The starting design is a nanobody that lies against its target, a Stage 0 sporulation protein A homolog from Youngiibacter, mainly through its CDR3 loop. The target sequence may represent just one domain of that protein.

Target: MKEQTIVIGHSSMSVIEKLRTSLERRGYRIYAFQSIEEVLRTARRVKPDIVIMPLEIGGSSTVATARVLESDFVTSVVFIVDQPEGPFRKTLETMNLYAYITFPMTLDSLYKTVELAVNTSRKILELKLKLLEVEKKLEGRITVEKAKGILMKEENMTEEEAFACLRKMAMDMCLPMEKAAKAVVSHGFRKE

Starting nanobody: QVQLVESGGGLVQAGGSLRLSCAASGSNFSRNSLGWYRQAPGKERELVAAITSSGSTKYADSVKGRFTISRDNAKNTVYLQMNSLKPEDTAVYYCNFRSGFSDDPDIVYLEYWGKGTPVTVSS

Folding the sequences together gives this model.
Amino acid sequence: MKEQTIVIGHSSMSVIEKLRTSLERRGYRIYAFQSIEEVLRTARRVKPDIVIMPLEIGGSSTVATARVLESDFVTSVVFIVDQPEGPFRKTLETMNLYAYITFPMTLDSLYKTVELAVNTSRKILELKLKLLEVEKKLEGRITVEKAKGILMKEENMTEEEAFACLRKMAMDMCLPMEKAAKAVVSHGFRKE
Amino acid sequence: QVQLVESGGGLVQAGGSLRLSCAASGSNFSRNSLGWYRQAPGKERELVAAITSSGSTKYADSVKGRFTISRDNAKNTVYLQMNSLKPEDTAVYYCNFRSGFSDDPDIVYLEYWGKGTPVTVSS
Repeated sequence: MKEQTIVIGHSSMSVIEKLRTSLERRGYRIYAFQSIEEVLRTARRVKPDIVIMPLEIGGSSTVATARVLESDFVTSVVFIVDQPEGPFRKTLETMNLYAYITFPMTLDSLYKTVELAVNTSRKILELKLKLLEVEKKLEGRITVEKAKGILMKEENMTEEEAFACLRKMAMDMCLPMEKAAKAVVSHGFRKE
Repeated sequence: QVQLVESGGGLVQAGGSLRLSCAASGSNFSRNSLGWYRQAPGKERELVAAITSSGSTKYADSVKGRFTISRDNAKNTVYLQMNSLKPEDTAVYYCNFRSGFSDDPDIVYLEYWGKGTPVTVSS
């Protein structure tokens, strides 16, 4: 079973130690830092299941860092929110927020929230990676269709002839079909 | 981000008075519990006084009738009025902010502390 890992950011060491003690008891591996920079650097290196941090660390907003973590990759952010009815509402409207926590709360509720966030983060990552792969395949197919269209129109080939031509070009160049097609789209067809 | 700054400490003769203040930034006090703790050299930190968001107060037995805690939510400030001071009151006094107040060990709350302000009561 893969060890579940959490990165915590907070300017207060008393908050860090409270969260570390509670979550390590549940079996999570904890990395904790008092700076946004260390949180980001470590999250990129260890790729934790989640990052827990407030909206500000040391007076600096964490929102941009949360967006980087979400967009670049593999980790979701769970925000610690002190006043959920205040400015946090406006911040939510600008983000795809997965979860937030507000204290005080029961230990059981903390554990359930973190467990759900970890499991959801892993599933969302899986789906994002699959979507990216499907998008790249689709983009490649579109490029092949464009190249076939060029060969059919400019070289008077049938669709079957254009496809065979692209396949031969890919084999001769030791490239994937999509790369051979891209060459045709970008530079036109050369009969050698 | 919550930051707490205490002021008002110093040297005073027995029988005198001091008023401690603690100003907070980065959060609104009005929904949270506030408190004063103290720590004398070689002793454990102890609660002196606490005040809830509704204004309910709690005092250590050793200071009842002499100390008064109050809050000014408009200024995000908590006060400790210390009267009839004794040499035994000599300590560093710390402001405390909690996102809730509970003795229940199954409740997780976040807690913030000031740097402390020293109080010395001479005989």

Residues are numbered sequentially along each chain, not by an antibody scheme. All structures and outcomes here are computed, so every statement about binding is a prediction rather than a measurement.

In CDR3, the binder's Asp106 and Val108 form backbone hydrogen bonds with the target's Leu107 and Met105. The binder's Ser99, Val108 and Leu110 gather around the target's Phe103, while its Tyr112 rests against the target's His10 and Val15. Its Gln1, in the framework, hydrogen bonds to the target's Ser11 and Glu56. Each design below changes the parent sequence, meaning the best one so far, and is compared with it.

Problem: What do G100S, L110K and Y112R do together in CDR3?

Solution: The modelled interaction gets much weaker, and no reliable pose emerges. The binder's Leu110 and Tyr112 both lay against the target's Val15, so putting charges on that nonpolar side chain is a plausible cause, though the swaps are not tested separately.

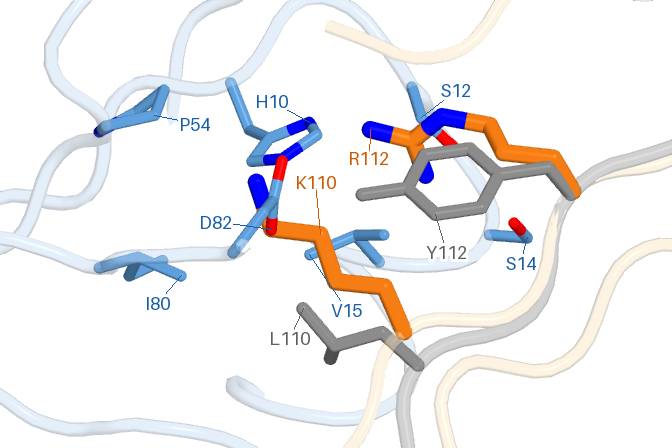
L110K and Y112R laid onto the parent's pose near the target's His10, Val15 and Asp82, with old side chains gray, new ones orange and target residues blue. Only one of the repeated predictions is pictured each time, with dashes for its possible hydrogen bonds; the text counts only contacts that most of the models share.

Problem: How does the binder fare with S99W, L110F and E111N?

Solution: This combination is computed to be unfavorable, and its placement is uncertain. The binder's Ser99 and Leu110 both touched the target's Phe103, and larger rings may crowd that spot. The swap at 111 could also contribute.

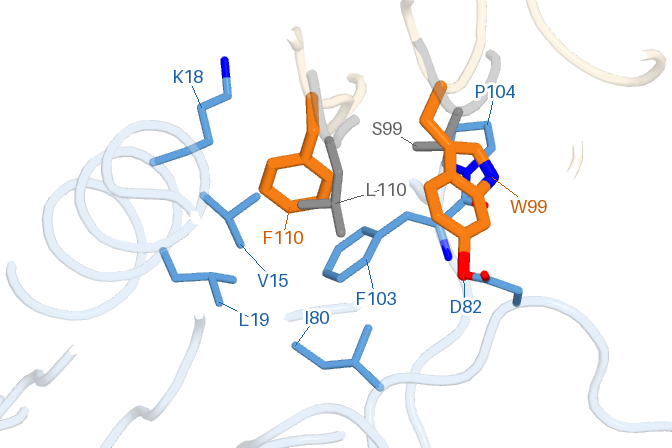
L110F and S99W with the target's Val15, Phe103 and Pro104.

Problem: What about I107M, which puts a flexible side chain in place of a branched one?

Solution: Predicted affinity is essentially unchanged, so the parent sequence stays. The binder's Ile107 lay against the target's Thr106, and methionine also reaches Pro104 and Met105. Touching more of this loop brings no evident gain.

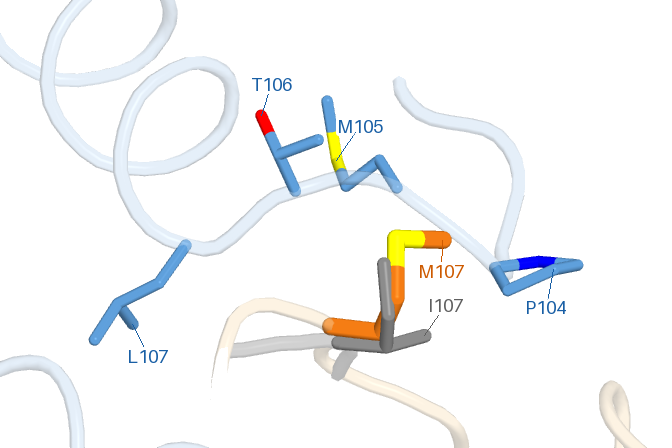
I107M beside the target's Pro104, Met105 and Thr106.

Problem: What happens with L110E alone?

Solution: The swap is expected to reduce affinity, and the binder no longer settles into a dependable pose. Leucine covered the target's Val15 and Phe103, which probably offer a charged glutamate little in return for the water it must shed.

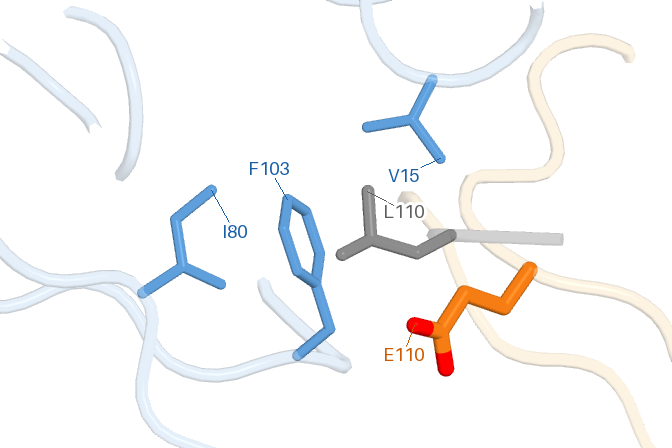
L110E with the target's Val15, Ile80 and Phe103.

Problem: What comes of pairing D106K with V108I?

Solution: The modelled interaction gets stronger, and both swaps enter the parent sequence. The binder's Lys106 keeps the backbone bond to the target's Leu107. Its Ile108 retains valine's contacts with the target's Lys18, Phe103 and Leu107 and adds packing against Met105 and Leu110 on the target. Fuller occupation of this greasy patch is a likely explanation, but the charge reversal may matter too.

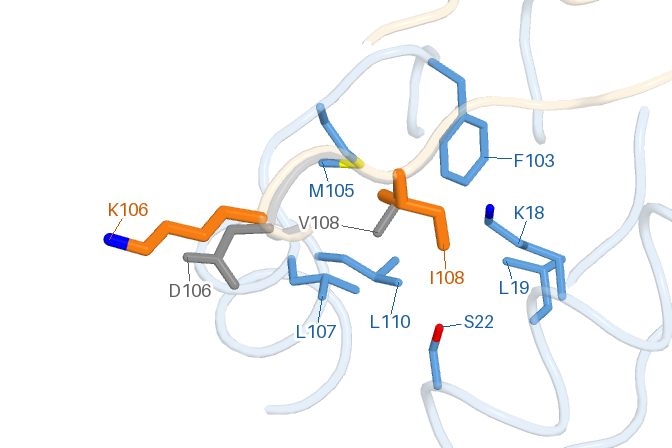
V108I and D106K near the target's Lys18, Phe103, Met105 and Leu107.

Problem: Over in CDR1, what does F29N do?

Solution: It is computed to be favorable and is carried forward. The binder's Phe29 had no consistent partner, whereas the asparagine amide hydrogen bonds to the backbone of the target's Phe103, which may help hold CDR1 in place. Elsewhere, the binder's Tyr109 gains a backbone bond to the target's Lys18, and its Gln1 stops packing against the target's Glu56.

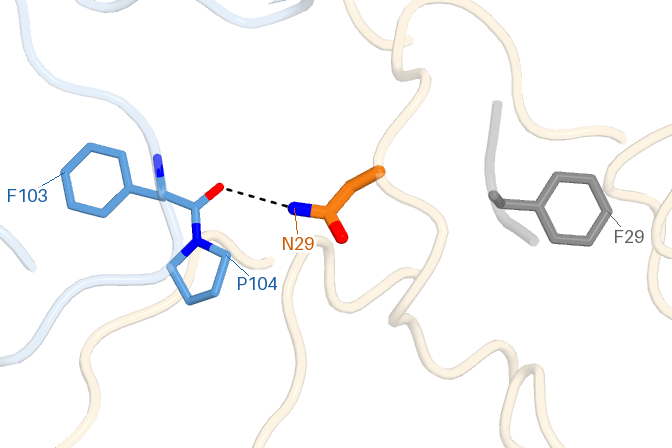
F29N by the target's Phe103 and Pro104, with the old binder laid onto the new pose.

Problem: What follows from placing leucines in CDR3 with I108L and E111L?

Solution: The pair is expected to reduce affinity sharply, and no trustworthy pose remains. The binder's Ile108 sat among the target's Lys18, Phe103, Met105 and Leu107, and its Glu111 made a backbone bond to the target's Ser14. Leucine's different branching may fit poorly at 108, or losing the polar residue at 111 may be responsible.

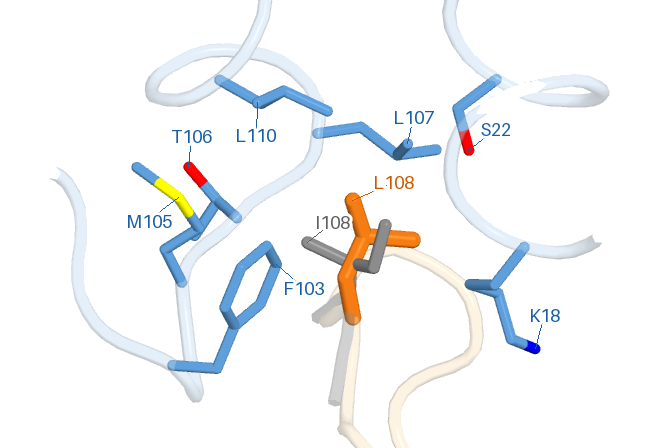
I108L amid the target's Lys18, Phe103, Met105 and Leu107.

Problem: How does N28W play out in CDR1?

Solution: The modelled interaction gets weaker. The binder's Asn28 leaned on the target's Gln83 and hydrogen bonded to Glu85, while tryptophan only grazes Gln83. The bond from the binder's Asn29 also disappears, suggesting that the bulky ring unsettles its neighbors.

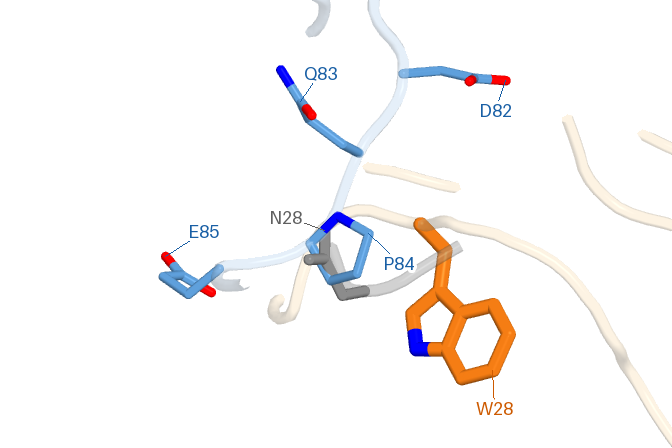
N28W next to the target's Asp82, Gln83 and Glu85.

Problem: What is the effect of S54D in CDR2?

Solution: This swap is expected to enhance affinity and joins the parent sequence. Neither residue makes lasting contact with the target, so any benefit seems indirect. In CDR1, Ser27 and Asn28 gain hydrogen bonds to the backbone of the target's Asp82 and Glu85, respectively, for no obvious reason.

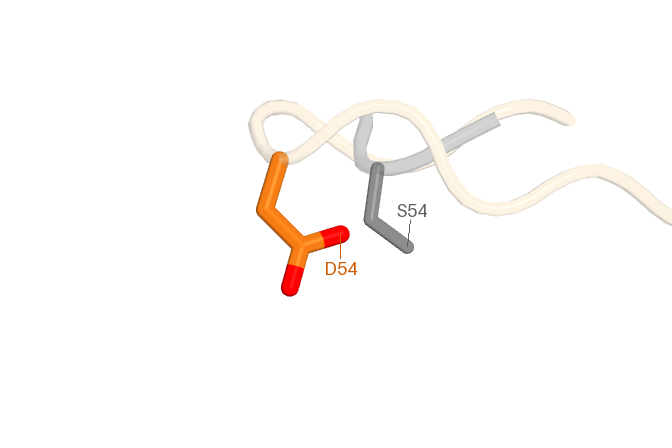
S54D, with no target residue close enough to draw.

Problem: How do G100F and Y109D work out together?

Solution: They are computed to be strongly unfavorable. The new contacts look attractive: the binder's Phe100 meets the target's Pro104, which glycine only brushed, and its Asp109 forms a salt bridge with the target's Lys18 in place of a backbone bond. However, the CDR1 bonds just gained are lost. Replacing a flexible glycine or a large tyrosine may reshape CDR3 enough to shift the binder.

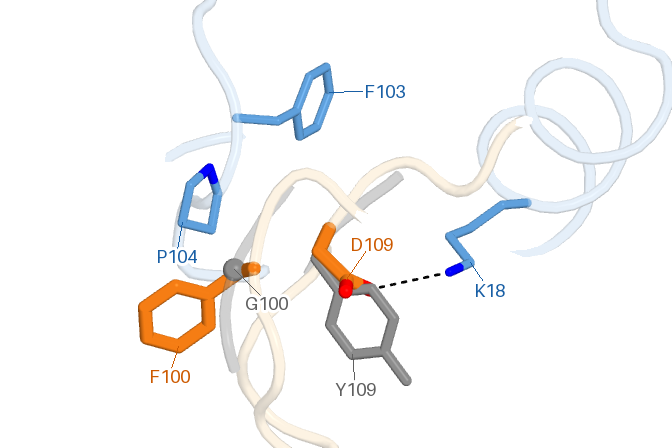
Y109D and G100F with the target's Lys18, Phe103 and Pro104.

Problem: What does L110D do as a single swap?

Solution: The modelled interaction gets weaker. Aspartate hydrogen bonds to the target's His10 and still touches Phe103, but gives up Val15. CDR3 picks up other contacts while CDR1 loses its bonds to the target's Asp82 and Glu85, apparently a poor trade in this parent sequence.

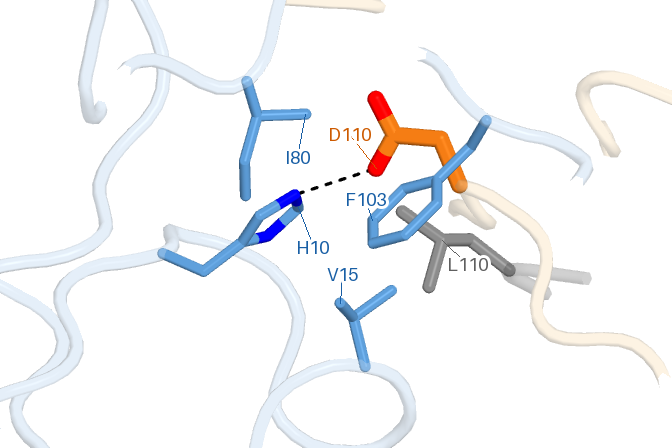
L110D among the target's His10, Val15 and Phe103.

Problem: What changes with S27K in CDR1?

Solution: Lysine here is expected to reduce affinity. The binder's Ser27 bonded to the backbone of the target's Asp82. Lysine instead uses its own backbone to reach the target's Gln83 and forms no salt bridge. Neighboring Asn28 loses contacts too, so a short side chain probably fits better.

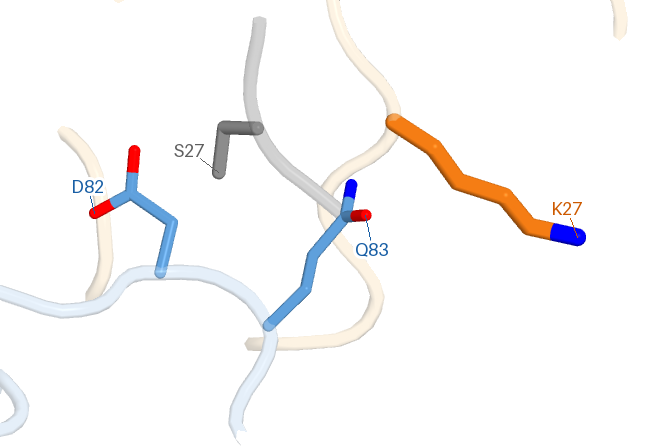
S27K beside the target's Asp82 and Gln83.

Problem: What results from combining N28R and I107E?

Solution: The design is computed to be unfavorable. The binder's Arg28 makes a salt bridge with the target's Glu85, but forfeits asparagine's close fit along Asp82, Gln83 and Glu85. The binder's Glu107 only skims the target's Met105 and Thr106, where isoleucine packed. Either loss could outweigh the new charge pair.

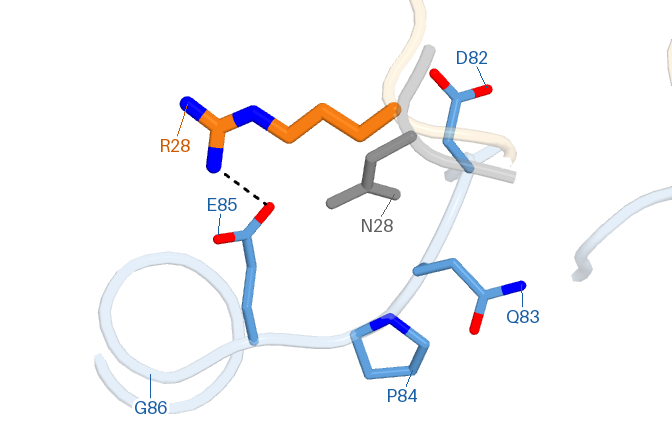
N28R with the target's Asp82, Gln83 and Glu85.

Problem: What happens when F101W enlarges a ring in CDR3?

Solution: The modelled interaction gets weaker. Neither ring holds a contact with the target, yet the binder's Ser99 leaves the target's Phe103 and CDR1 loses hydrogen bonds. An effect on loop shape is possible, but the contacts do not settle it.

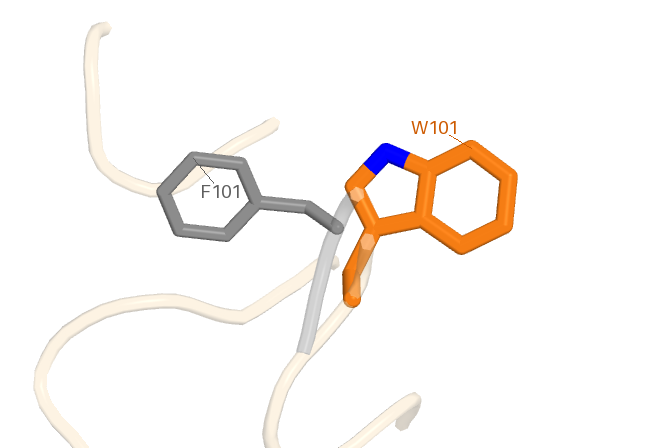
F101W, with no target residue near enough to show.

Problem: How does the aromatic swap I107Y fare?

Solution: It is computed to be about neutral and is not kept. Tyrosine lies on the target's Met105 and Thr106 just as isoleucine did. Together with the methionine result, this suggests that the position accepts varied, largely nonpolar side chains.

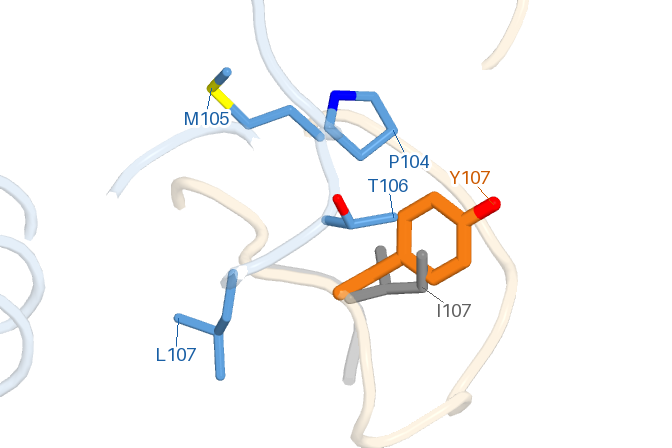
I107Y alongside the target's Met105 and Thr106.

Problem: What about N28I, a nonpolar swap of similar size?

Solution: It is expected to reduce affinity. Isoleucine makes only glancing contact with the target's Gln83, and asparagine's bonds to Asp82 and Glu85 vanish. Since tryptophan also fell short, this polar target loop seems to prefer a compact hydrogen bonding partner.

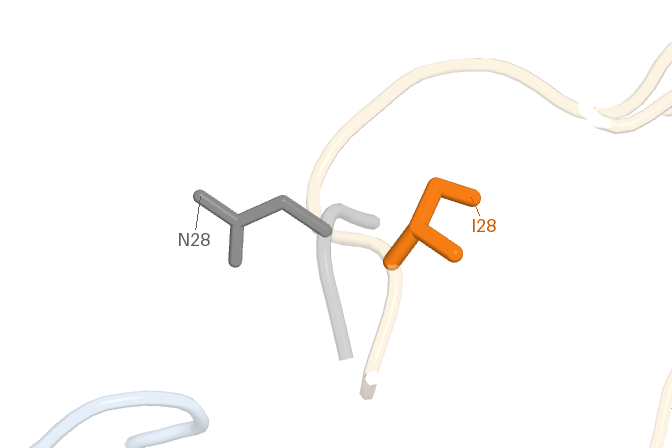
N28I with the old binder laid onto the new pose and no target residue close enough to draw.

Problem: What do L34F, S99P and L110D do in combination?

Solution: The modelled interaction gets stronger, and all three are adopted. The binder's Asp110 again bonds to the target's His10 and touches Phe103, though it sits near the like-charged Asp82. Phe34 in CDR1 stays clear of the target, and Pro99 drops serine's contact with the target's Phe103. Meanwhile, the binder's Ile108 reaches the target's Leu19 and its Glu111 bonds to the target's Ser12, while its Gln1 and Ser27 lose bonds. L110D alone was unfavorable, so one or both companions matter, perhaps by reshaping CDR3.

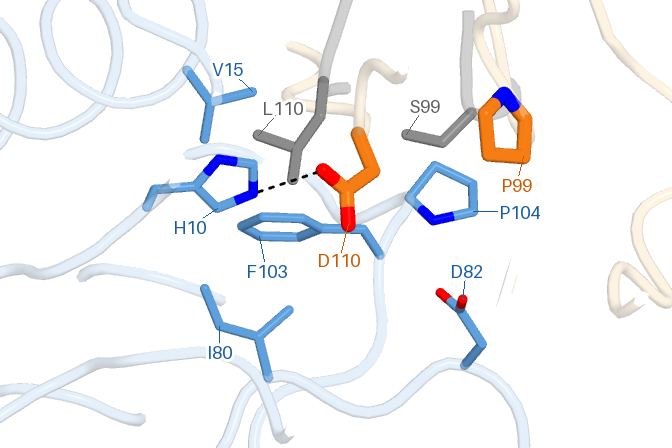
L110D and S99P near the target's His10, Asp82 and Phe103.

Problem: What is the outcome of G100Y with E111L?

Solution: The pair is computed to be highly unfavorable, with no credible pose. Leucine cannot make a side-chain hydrogen bond to the target's Ser12, and tyrosine adds bulk where glycine just brushed the target's Pro104. Either could be the cause.

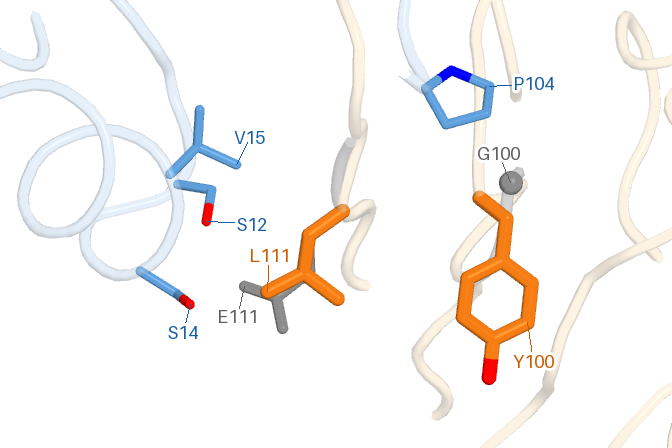
E111L and G100Y laid onto the parent's pose by the target's Ser12, Ser14 and Pro104.

The best design carries F29N, L34F, S54D, S99P, D106K, V108I and L110D. It has a confidently modelled interface and is expected to bind far more strongly than the starting nanobody.

Final nanobody: QVQLVESGGGLVQAGGSLRLSCAASGSNNSRNSFGWYRQAPGKERELVAAITSDGSTKYADSVKGRFTISRDNAKNTVYLQMNSLKPEDTAVYYCNFRPGFSDDPKIIYDEYWGKGTPVTVSS

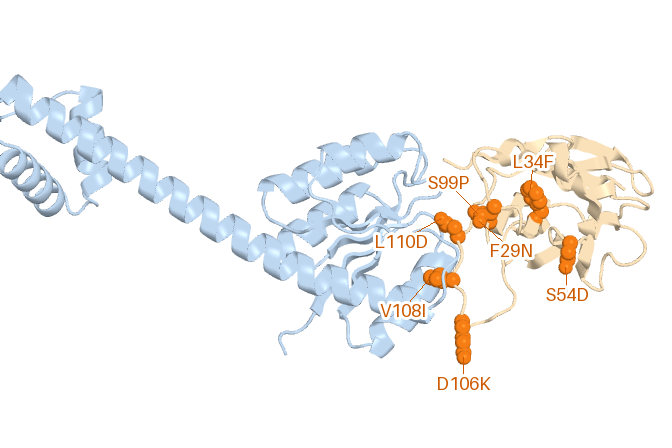
The final complex, with the target pale blue, the binder pale orange and side chains that differ from the start as orange spheres.

For this target, the predictions favor a CDR3 that pairs its backbone with the target's Met105 and Leu107 and sets a branched hydrophobic residue, here Ile108, among the target's Lys18, Leu19, Phe103, Met105 and Leu107. Binder position 107 accepts isoleucine, methionine or tyrosine. Polar groups complete the site, with the binder's Asp110, Glu111 and Tyr112 bonding to the target's His10, Ser12 and Asp82, respectively. Aspartate at 110 is favored only alongside Phe34 and Pro99, and leucine is preferred without that pair.

In CDR1, the predictions favor small polar residues at 27 through 29, especially Asn28 against the target's Gln83. They also favor Asp54 and Phe101 in the binder, although neither holds a direct contact. They argue against bulky or greasy residues at 28 and against trading a close fit for a salt bridge. The binder's Gly100 and Glu111 are best left alone, since every design replacing either is computed to be unfavorable, though neither was changed in isolation.